User: What surface does this antibody Fv cover on 50S ribosomal protein L7 from Thermus?

Target, possibly a single domain: MAKHVPIRMCVACRKRRPKGELLRILLMPEGFRLDPTGKLPGRGAYVCPDNPECWTEKKLRRFAGARARALSEALVTLLGGTDGQNTHLPAG

Starting design: VH: QVQLVQSGAEVKKPGASVKVSCKASGYTFTDSSIHWVRQAPGQGLEWMGGIFIKFNYIKYAPRLQDRVTMTRDTSTSTVYMELSSLRSEDTAVYYCANSQDGGLAYWGQGTTVTVSS VL: DVVMTQSPLSLPVTLGQPASISCKSSQSLVTSSGINKLNWFQQRPGQSPRRLIYEGSKRDSGVPDRFSGSGSGTDFTLKISRVEAEDVGVYYCMQGLGLTLTFGQGTRLEIK

Predicted complex (target, then binder):
């Protein structure tokens, strides 16, 4: 068998990309968790990690609803800023 | 323990390029960003840009975006910063720093780049 | 384009006395989750910067408890309760909220 590469769709721009090229998000009733390693359990959604237009509150609103602003801030900070430590399991 | 070790001092002529390396150890290299910050003699800190390692997402300071290139080599846990078309005002100490907990937690020892005619 | 303004820029202090450094940002640094994306760094003469405070008030590992950070939104303060000789250096605040990082101008702390 040739290589098998899972494809996922960015929730913001709807582009289809290999799963490994996308940032995984766990959306929960009370919040969300960014999962850049892809190893956390649960059902995930995906966003482009290389396109700031995909991190805007507007583009995330349909996916995240009331959480869209917080999610936008977390994406900007993780990928453009300094929040590298919250890429692992939840602290609590 | 987290450690960032940078390449040695450089002396360059105006118009040349310089490439500084930063080798990381003591943490999972791909899980965070590395940023570059420079400091001209007697001056404050100037952010140059940063790279989120896993996705190769790079953001440059607007003032420098036309002259700076950042790359990473995950096999050696090393990032590189290259600054082209050097001018005397690019004389500075260049630092790399690892992102953690909303800030630049661990810093390299610095690399002095001197640009003189 | 967040501007970070520190005061004072020069701070002579007597050994054992308190010191206070102000940092003001042109935009709020608090996230919708209540987290302040403000950091403080110390740079001793001839050394790399060292992080002291993150998220406005949290002390980094190994930082003495005489250092404390406070404030929220646009106004932040770094305090040293009793200045020691080893505290000589330049102190920087930095915002980490947006896609770019911005430092204050630095505050030079000296023993008089």
């Amino acid at each position: 068998m040739a290589k098998h590469v899972p494809i996922r769709m960015c929730v913001a721009c709807r582009k289809r990309r290999p799963k490994g090229e996308l940032l995984r998000i766990l959306l929960m009733p009370e919040g969300f968790r960014l999962d850049p390693t892809g190893k956390l359990p649960g059902r995930g959604a995906y966003v482009c990690p290389d396109n700031p237009e995909c991190w805007t509150e507007k583009k995330l609103r349909r996916f995240a609803g009331a959480r869209a602003r917080a999610l936008s801030e977390a994406l900007v900070t993780l990928l453009g800023g300094t929040d590298g430590q919250n890429t692992h399991l939840p602290a609590g | 323990q987290v450690q960032l070790v940078q390449s040695g001092a450089e002396v360059k002529k105006p118009g040349a390029s310089v490439k500084v390396s930063c080798k990381a150890s003591g943490y999972t290299f791909t899980d965070s960003s590395i940023h570059w910050v420079r400091q001209a003699p007697g001056q404050g800190l100037e952010w140059m840009g940063g790279i989120f390692i896993k996705f190769n997402y790079i953001k440059y300071a607007p003032r420098l975006q036309d002259r700076v290139t950042m790359t990473r080599d995950t096999s050696t846990s090393t990032v590189y910063m290259e600054l082209s078309s050097l001018r005397s005002e690019d004389t500075a100490v260049y630092y790399c720093a690892n992102s953690q907990d909303g800030g630049l937690a661990y810093w390299g020892q610095g690399t002095t780049v001197t640009v003189s005619s | 384009d967040v501007v970070m303004t520190q005061s004072p820029l020069s701070l002579p202090v007597t050994l054992g006395q308190p010191a206070s450094i102000s940092c003001k940002s042109s935009q709020s640094l608090v996230t919708s989750s209540g987290i302040n994306k403000l950091n403080w760094f110390q740079q001793r003469p001839g050394q790399s910067p060292r992080r002291l405070i993150y998220e406005g008030s949290k002390r980094d590992s190994g930082v003495p408890d005489r250092f404390s950070g406070s404030g929220s939104g646009t106004d932040f303060t770094l305090k040293i309760s009793r200045v020691e000789a080893e505290d000589v250096g330049v102190y920087y605040c930095m915002q980490g909220l947006g896609l770019t990082l911005t430092f204050g101008q630095g505050t030079r702390l000296e023993i008089k």

Advisor: It covers a largely hydrophobic patch around L23, P49, P52, W55 and L79, plus the helical E73 and the loop from G81 to D83. All structures and outcomes here come from computed models of the interface, not from measurement. Binder residues are marked HC (heavy chain) or LC (light chain), unmarked residues are the target's, and numbering is sequential along each chain.

User: With the start as the baseline, what does LC L101H do? That CDR-L3 leucine rests against T82.

Advisor: It scores far below the baseline. No reliable pose emerges, perhaps because a polar ring fits poorly where leucine meets the threonine.

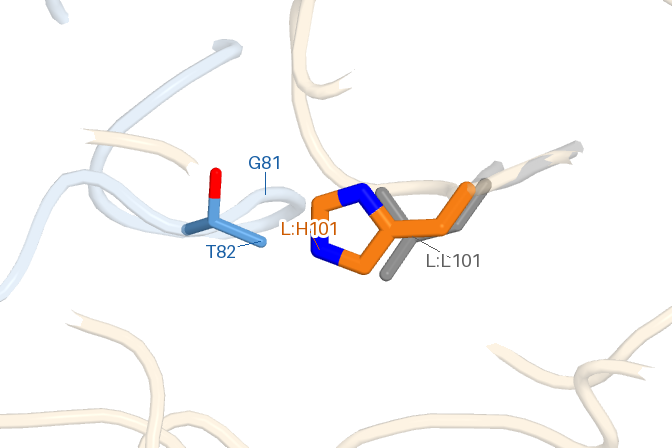
LC L101H near G81 and T82, with the old side chain gray, the new one orange and target residues blue. Each close-up shows one of several predicted models, with close polar atoms joined by dashes; some don't hold up in repeat predictions, and the text doesn't count them.

User: HC G102 in CDR-H3 shares a backbone hydrogen bond with T82. What about HC G102F?

Advisor: The mutation is computed to be highly unfavorable. The binder cannot be placed with confidence, so this loop may need glycine's small size or flexibility.

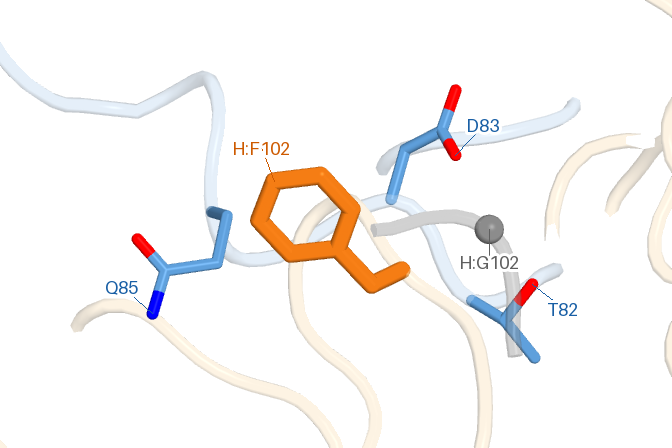
HC G102F with T82, D83 and Q85.

User: And HC F52H, where the CDR-H2 phenylalanine lies against L78 and L79?

Advisor: This variant is expected to be a much stronger binder and becomes the baseline. Histidine keeps only the L79 contact, while HC F55 now reaches L79 too. The smaller ring may let the loop settle around that leucine.

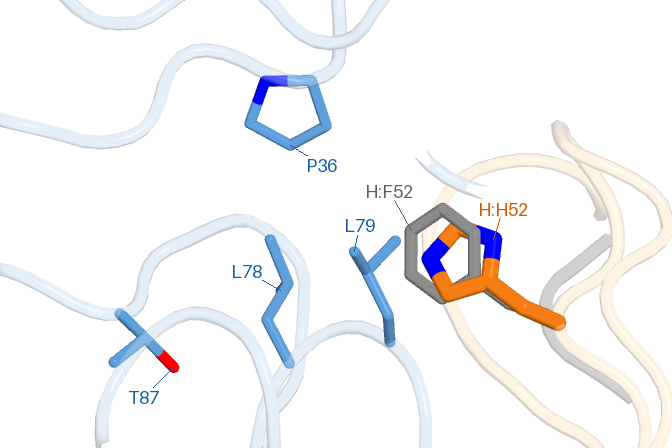
HC F52H with P36, L78, L79 and T87.

User: What if that histidine on L79 then becomes tyrosine, HC H52Y?

Advisor: It scores far lower, so histidine stays. Tyrosine touches L78 and L79, and the HC G102 backbone gains a hydrogen bond to D83, but HC F55 loses P36. A larger ring probably disturbs the neighboring packing.

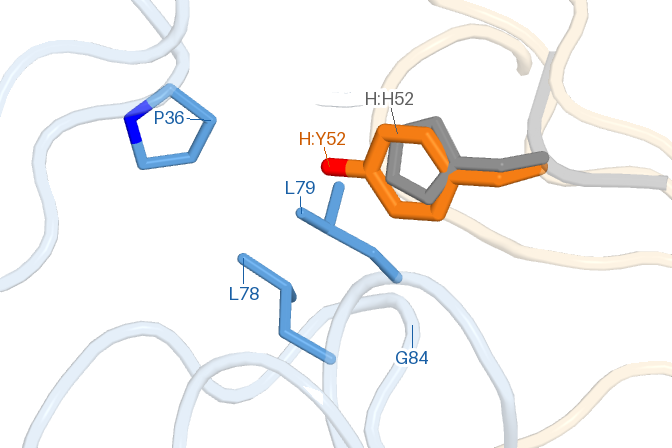
HC H52Y with P36, L78, L79 and G84.

User: HC S99 in CDR-H3 contacts T82. How does HC S99H fare?

Advisor: It is computed to be very unfavorable. The pose is uncertain, but there may be too little room for a ring beside the target loop.

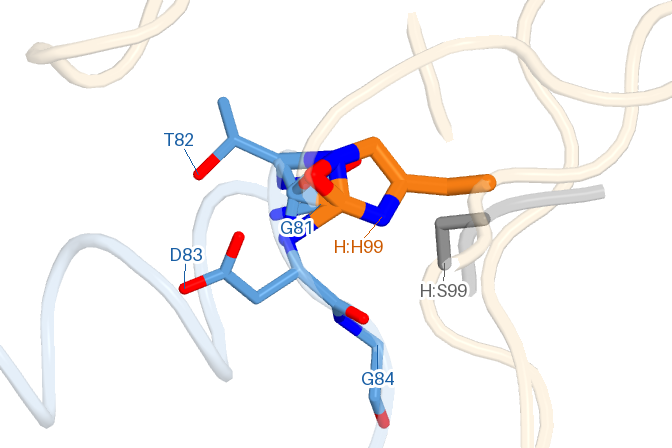
HC S99H with G81, T82, D83 and G84.

User: The next step is HC K59N. This CDR-H2 lysine lies along G80 and hydrogen-bonds to its backbone.

Advisor: A weaker binder is expected. Asparagine makes no consistent target contact, and HC Y57 loses L79. The shorter side chain likely cannot span the gap to G80.

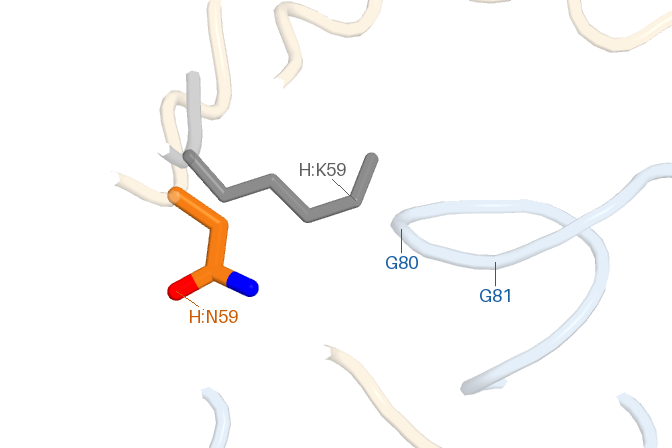
HC K59N with G80 and G81.

User: What about HC K54R, at a CDR-H2 lysine that touches P36?

Advisor: It scores above the baseline and is carried forward. Arginine still touches P36. Elsewhere, HC H52 and HC S99 gain hydrogen bonds to the backbones of L78 and G81, respectively, and LC T31 meets E73. The benefit may come from subtly better seating across the interface.

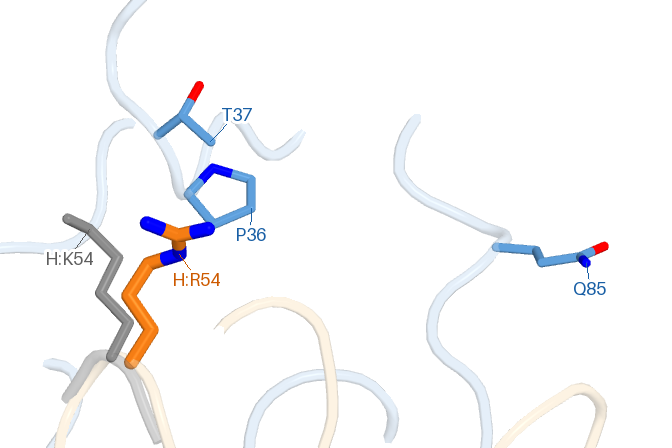
HC K54R with P36, T37 and Q85.

User: On this baseline, LC L101 only grazes T82. What does LC L101H do here?

Advisor: Again it scores far below the baseline, with no dependable pose. Even a lightly contacting leucine may fill a space that histidine cannot.

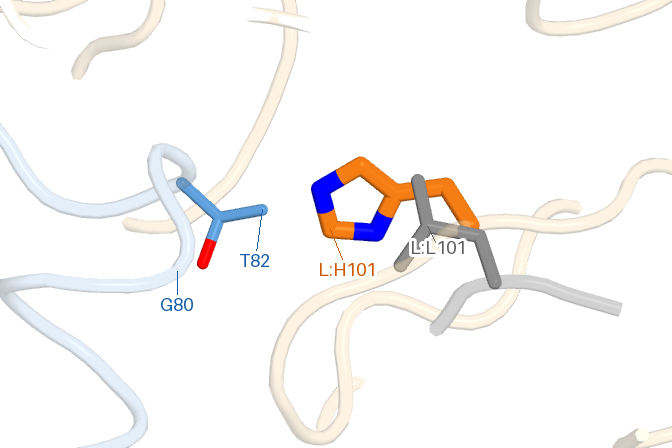
LC L101H with G80 and T82.

User: HC F55 in CDR-H2 nestles among L23, P36, P49 and L79. How about HC F55L?

Advisor: That is expected to be a much weaker binder. The prediction settles on no convincing arrangement. Leucine is also hydrophobic, but probably lacks the breadth to bridge these residues.

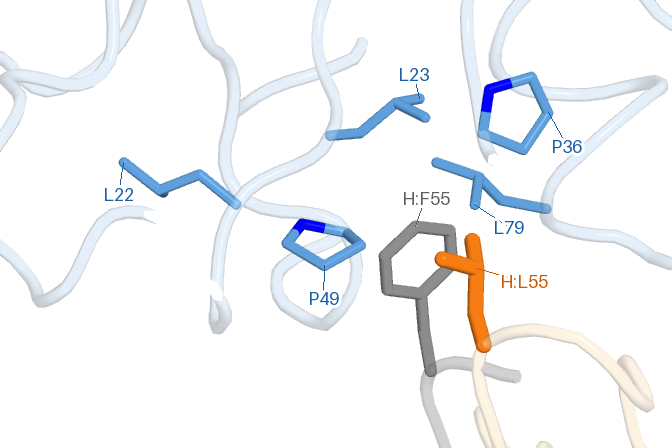
HC F55L with L22, L23, P36, P49 and L79.

User: In CDR-L3, the backbone of LC G96 hydrogen-bonds to T82. What follows from LC G96S?

Advisor: It scores about level with the baseline, which keeps glycine. Serine lies against T82 in place of that bond, and HC H52 loses its bond to L78. The gain and losses may cancel.

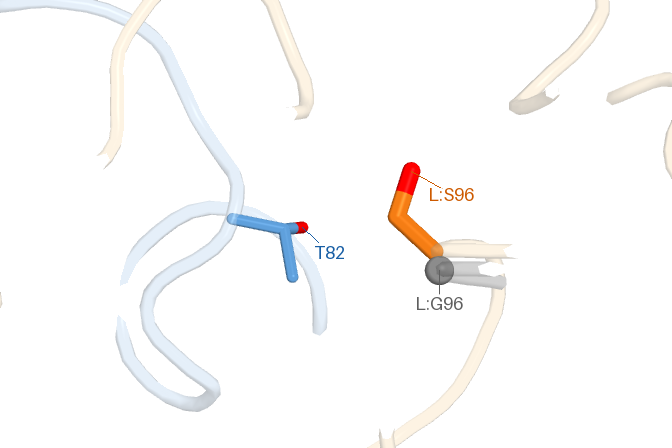
LC G96S beside T82.

User: HC Y57 in CDR-H2 covers D50, P52, W55 and L79. What does HC Y57N do?

Advisor: This step is computed to be strongly unfavorable. Asparagine hydrogen-bonds to the backbones of P49 and L79, but of the ring's packing only W55 remains. Those bonds apparently cannot replace a broad aromatic face.

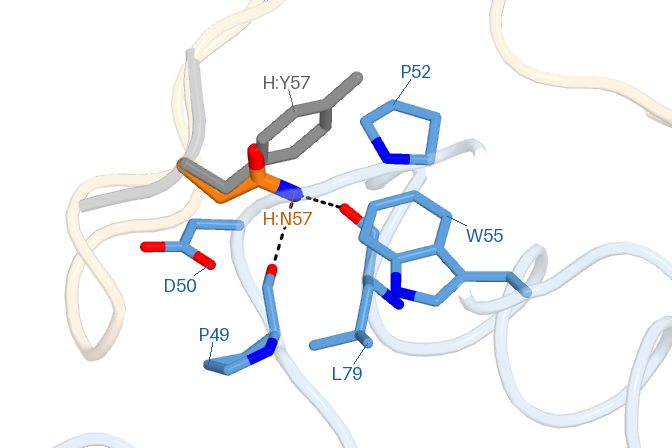
HC Y57N with P49, D50, P52, W55 and L79.

User: And HC Y57F, from the same tyrosine?

Advisor: It is computed to be roughly neutral, and tyrosine stays. Phenylalanine keeps D50, P52 and W55, though not L79, suggesting that the ring matters more than the hydroxyl.

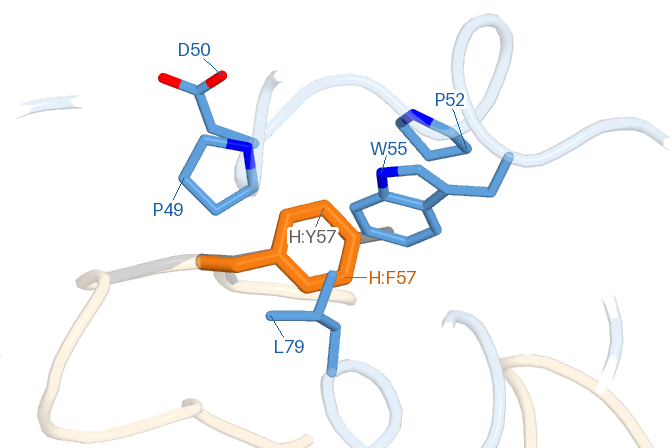
HC Y57F with P49, D50, P52, W55 and L79.

User: How does HC Y57W compare on that patch?

Advisor: Tryptophan scores far below tyrosine. There is no trustworthy pose to inspect, but its fused rings may be too large for a site that accepts a single one.

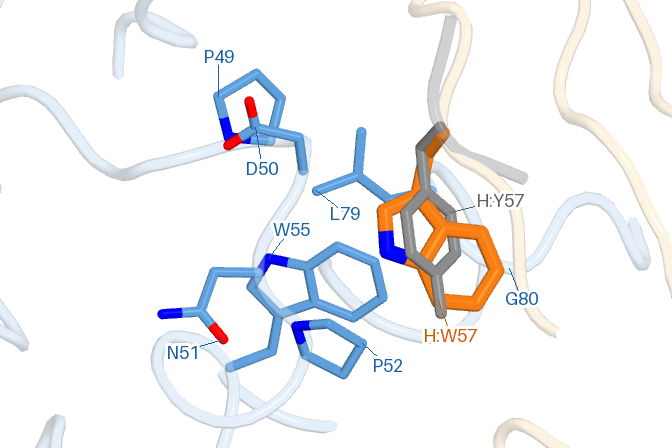
HC Y57W with P49, D50, N51, P52, W55, L79 and G80.

User: LC S32 in CDR-L1 touches R69 and hydrogen-bonds to E73 through both backbone and side chain. What about LC S32G?

Advisor: The variant is expected to be a weaker binder. Only the backbone bond survives, so the serine's hydroxyl bond and its contact with R69 probably both contribute.

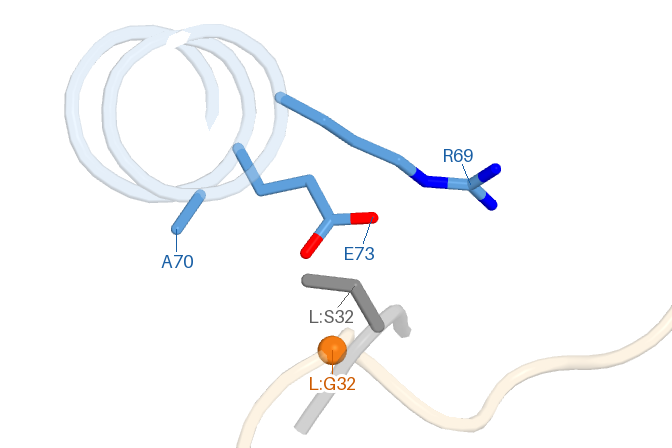
LC S32G with R69, A70 and E73.

User: And replacing that serine with lysine, LC S32K?

Advisor: It scores far below the baseline. Again only the backbone bond remains, with no salt bridge to E73, and LC T31 loses its E73 contact too. Lysine's length, or its positive charge near R69, may add to the cost of losing the hydroxyl.

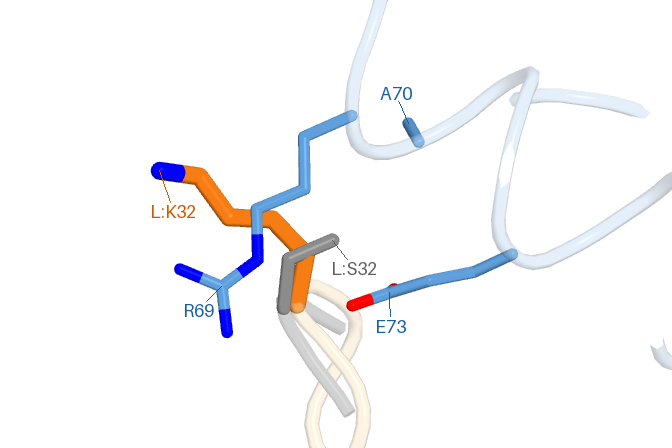
LC S32K with R69, A70 and E73.

User: What does LC G96T do, at the glycine whose backbone bonds to T82?

Advisor: It is computed to be favorable and joins the baseline. Threonine trades that bond for packing against T82, LC L101 closes onto T82, and HC R54 reaches T37, although the bonds from HC H52 to L78 and HC S99 to G81 disappear. Since serine is neutral here, threonine's extra methyl plausibly gives the snugger fit.

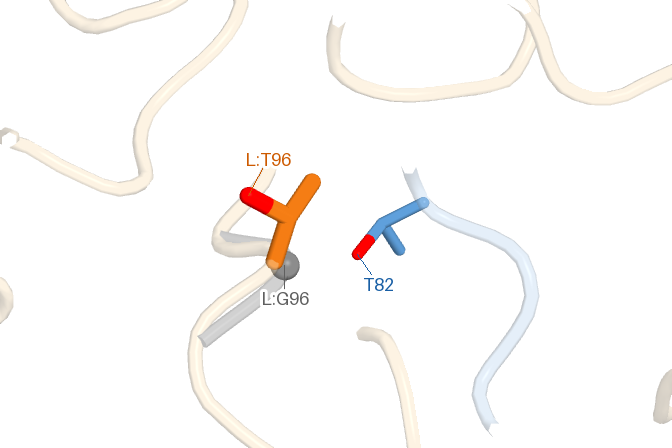
LC G96T beside T82.

User: HC H52 still rests on L79. How does HC H52L fare?

Advisor: It scores below the baseline. Leucine touches L78 instead, and the pose shifts: HC S33 and HC H35 bond to the L79 backbone, while HC H35 loses G81 and HC F55 loses L79. Histidine's compact, polar ring seems to seat the binder better than either leucine or the larger aromatics.

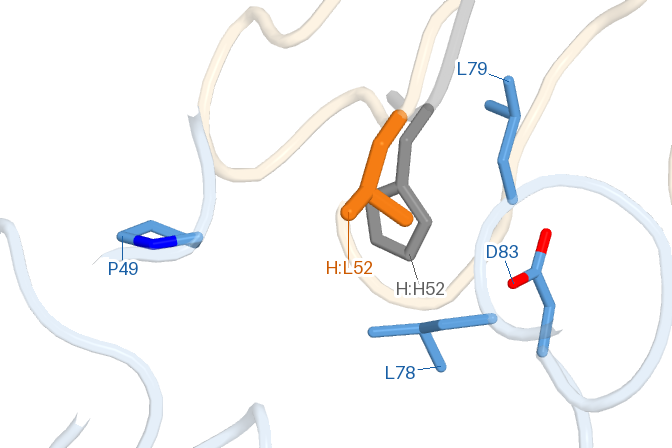
HC H52L with P49, L78, L79 and D83.

User: Which design is best overall?

Advisor: The one carrying HC F52H, HC K54R and LC G96T, which is expected to be a much stronger binder than the start.

Its sequence: VH: QVQLVQSGAEVKKPGASVKVSCKASGYTFTDSSIHWVRQAPGQGLEWMGGIHIRFNYIKYAPRLQDRVTMTRDTSTSTVYMELSSLRSEDTAVYYCANSQDGGLAYWGQGTTVTVSS VL: DVVMTQSPLSLPVTLGQPASISCKSSQSLVTSSGINKLNWFQQRPGQSPRRLIYEGSKRDSGVPDRFSGSGSGTDFTLKISRVEAEDVGVYYCMQTLGLTLTFGQGTRLEIK

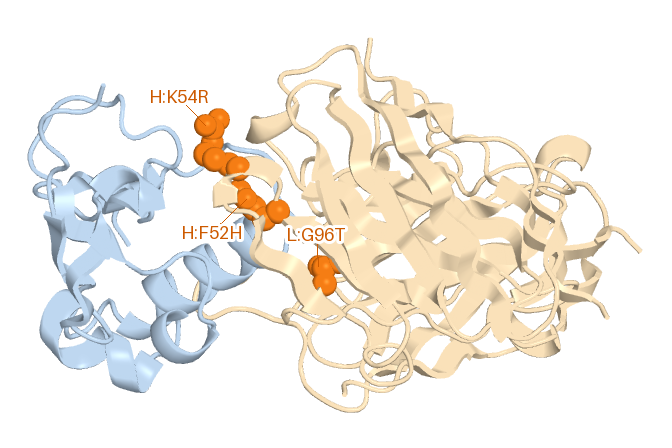
The final complex, with the target pale blue, the binder pale orange and side chains that differ from the start as orange spheres.

User: So what does this target want from a binder?

Advisor: The predictions favor closely sized rings in CDR-H2 over the hydrophobic patch: histidine at HC 52 against L79, phenylalanine at HC 55 among L23, P36 and P49, and tyrosine or phenylalanine at HC 57 over P52 and W55. Long side chains flank them, with arginine at HC 54 on P36 and lysine at HC 59 reaching G80.

Around G81 and T82 they favor a close fit, with serine at HC 99, glycine at HC 102, threonine at LC 96 and leucine at LC 101. At E73, they prefer the small hydroxyl side chain of LC S32. HC H35, LC K37 and LC L99 also contact the target, though no mutation tests them.

They disfavor new rings crowding the T82 loop, lysine at LC 32, shorter side chains at HC 55 or HC 59, tryptophan at HC 57, and trading that position's aromatic packing for hydrogen bonds.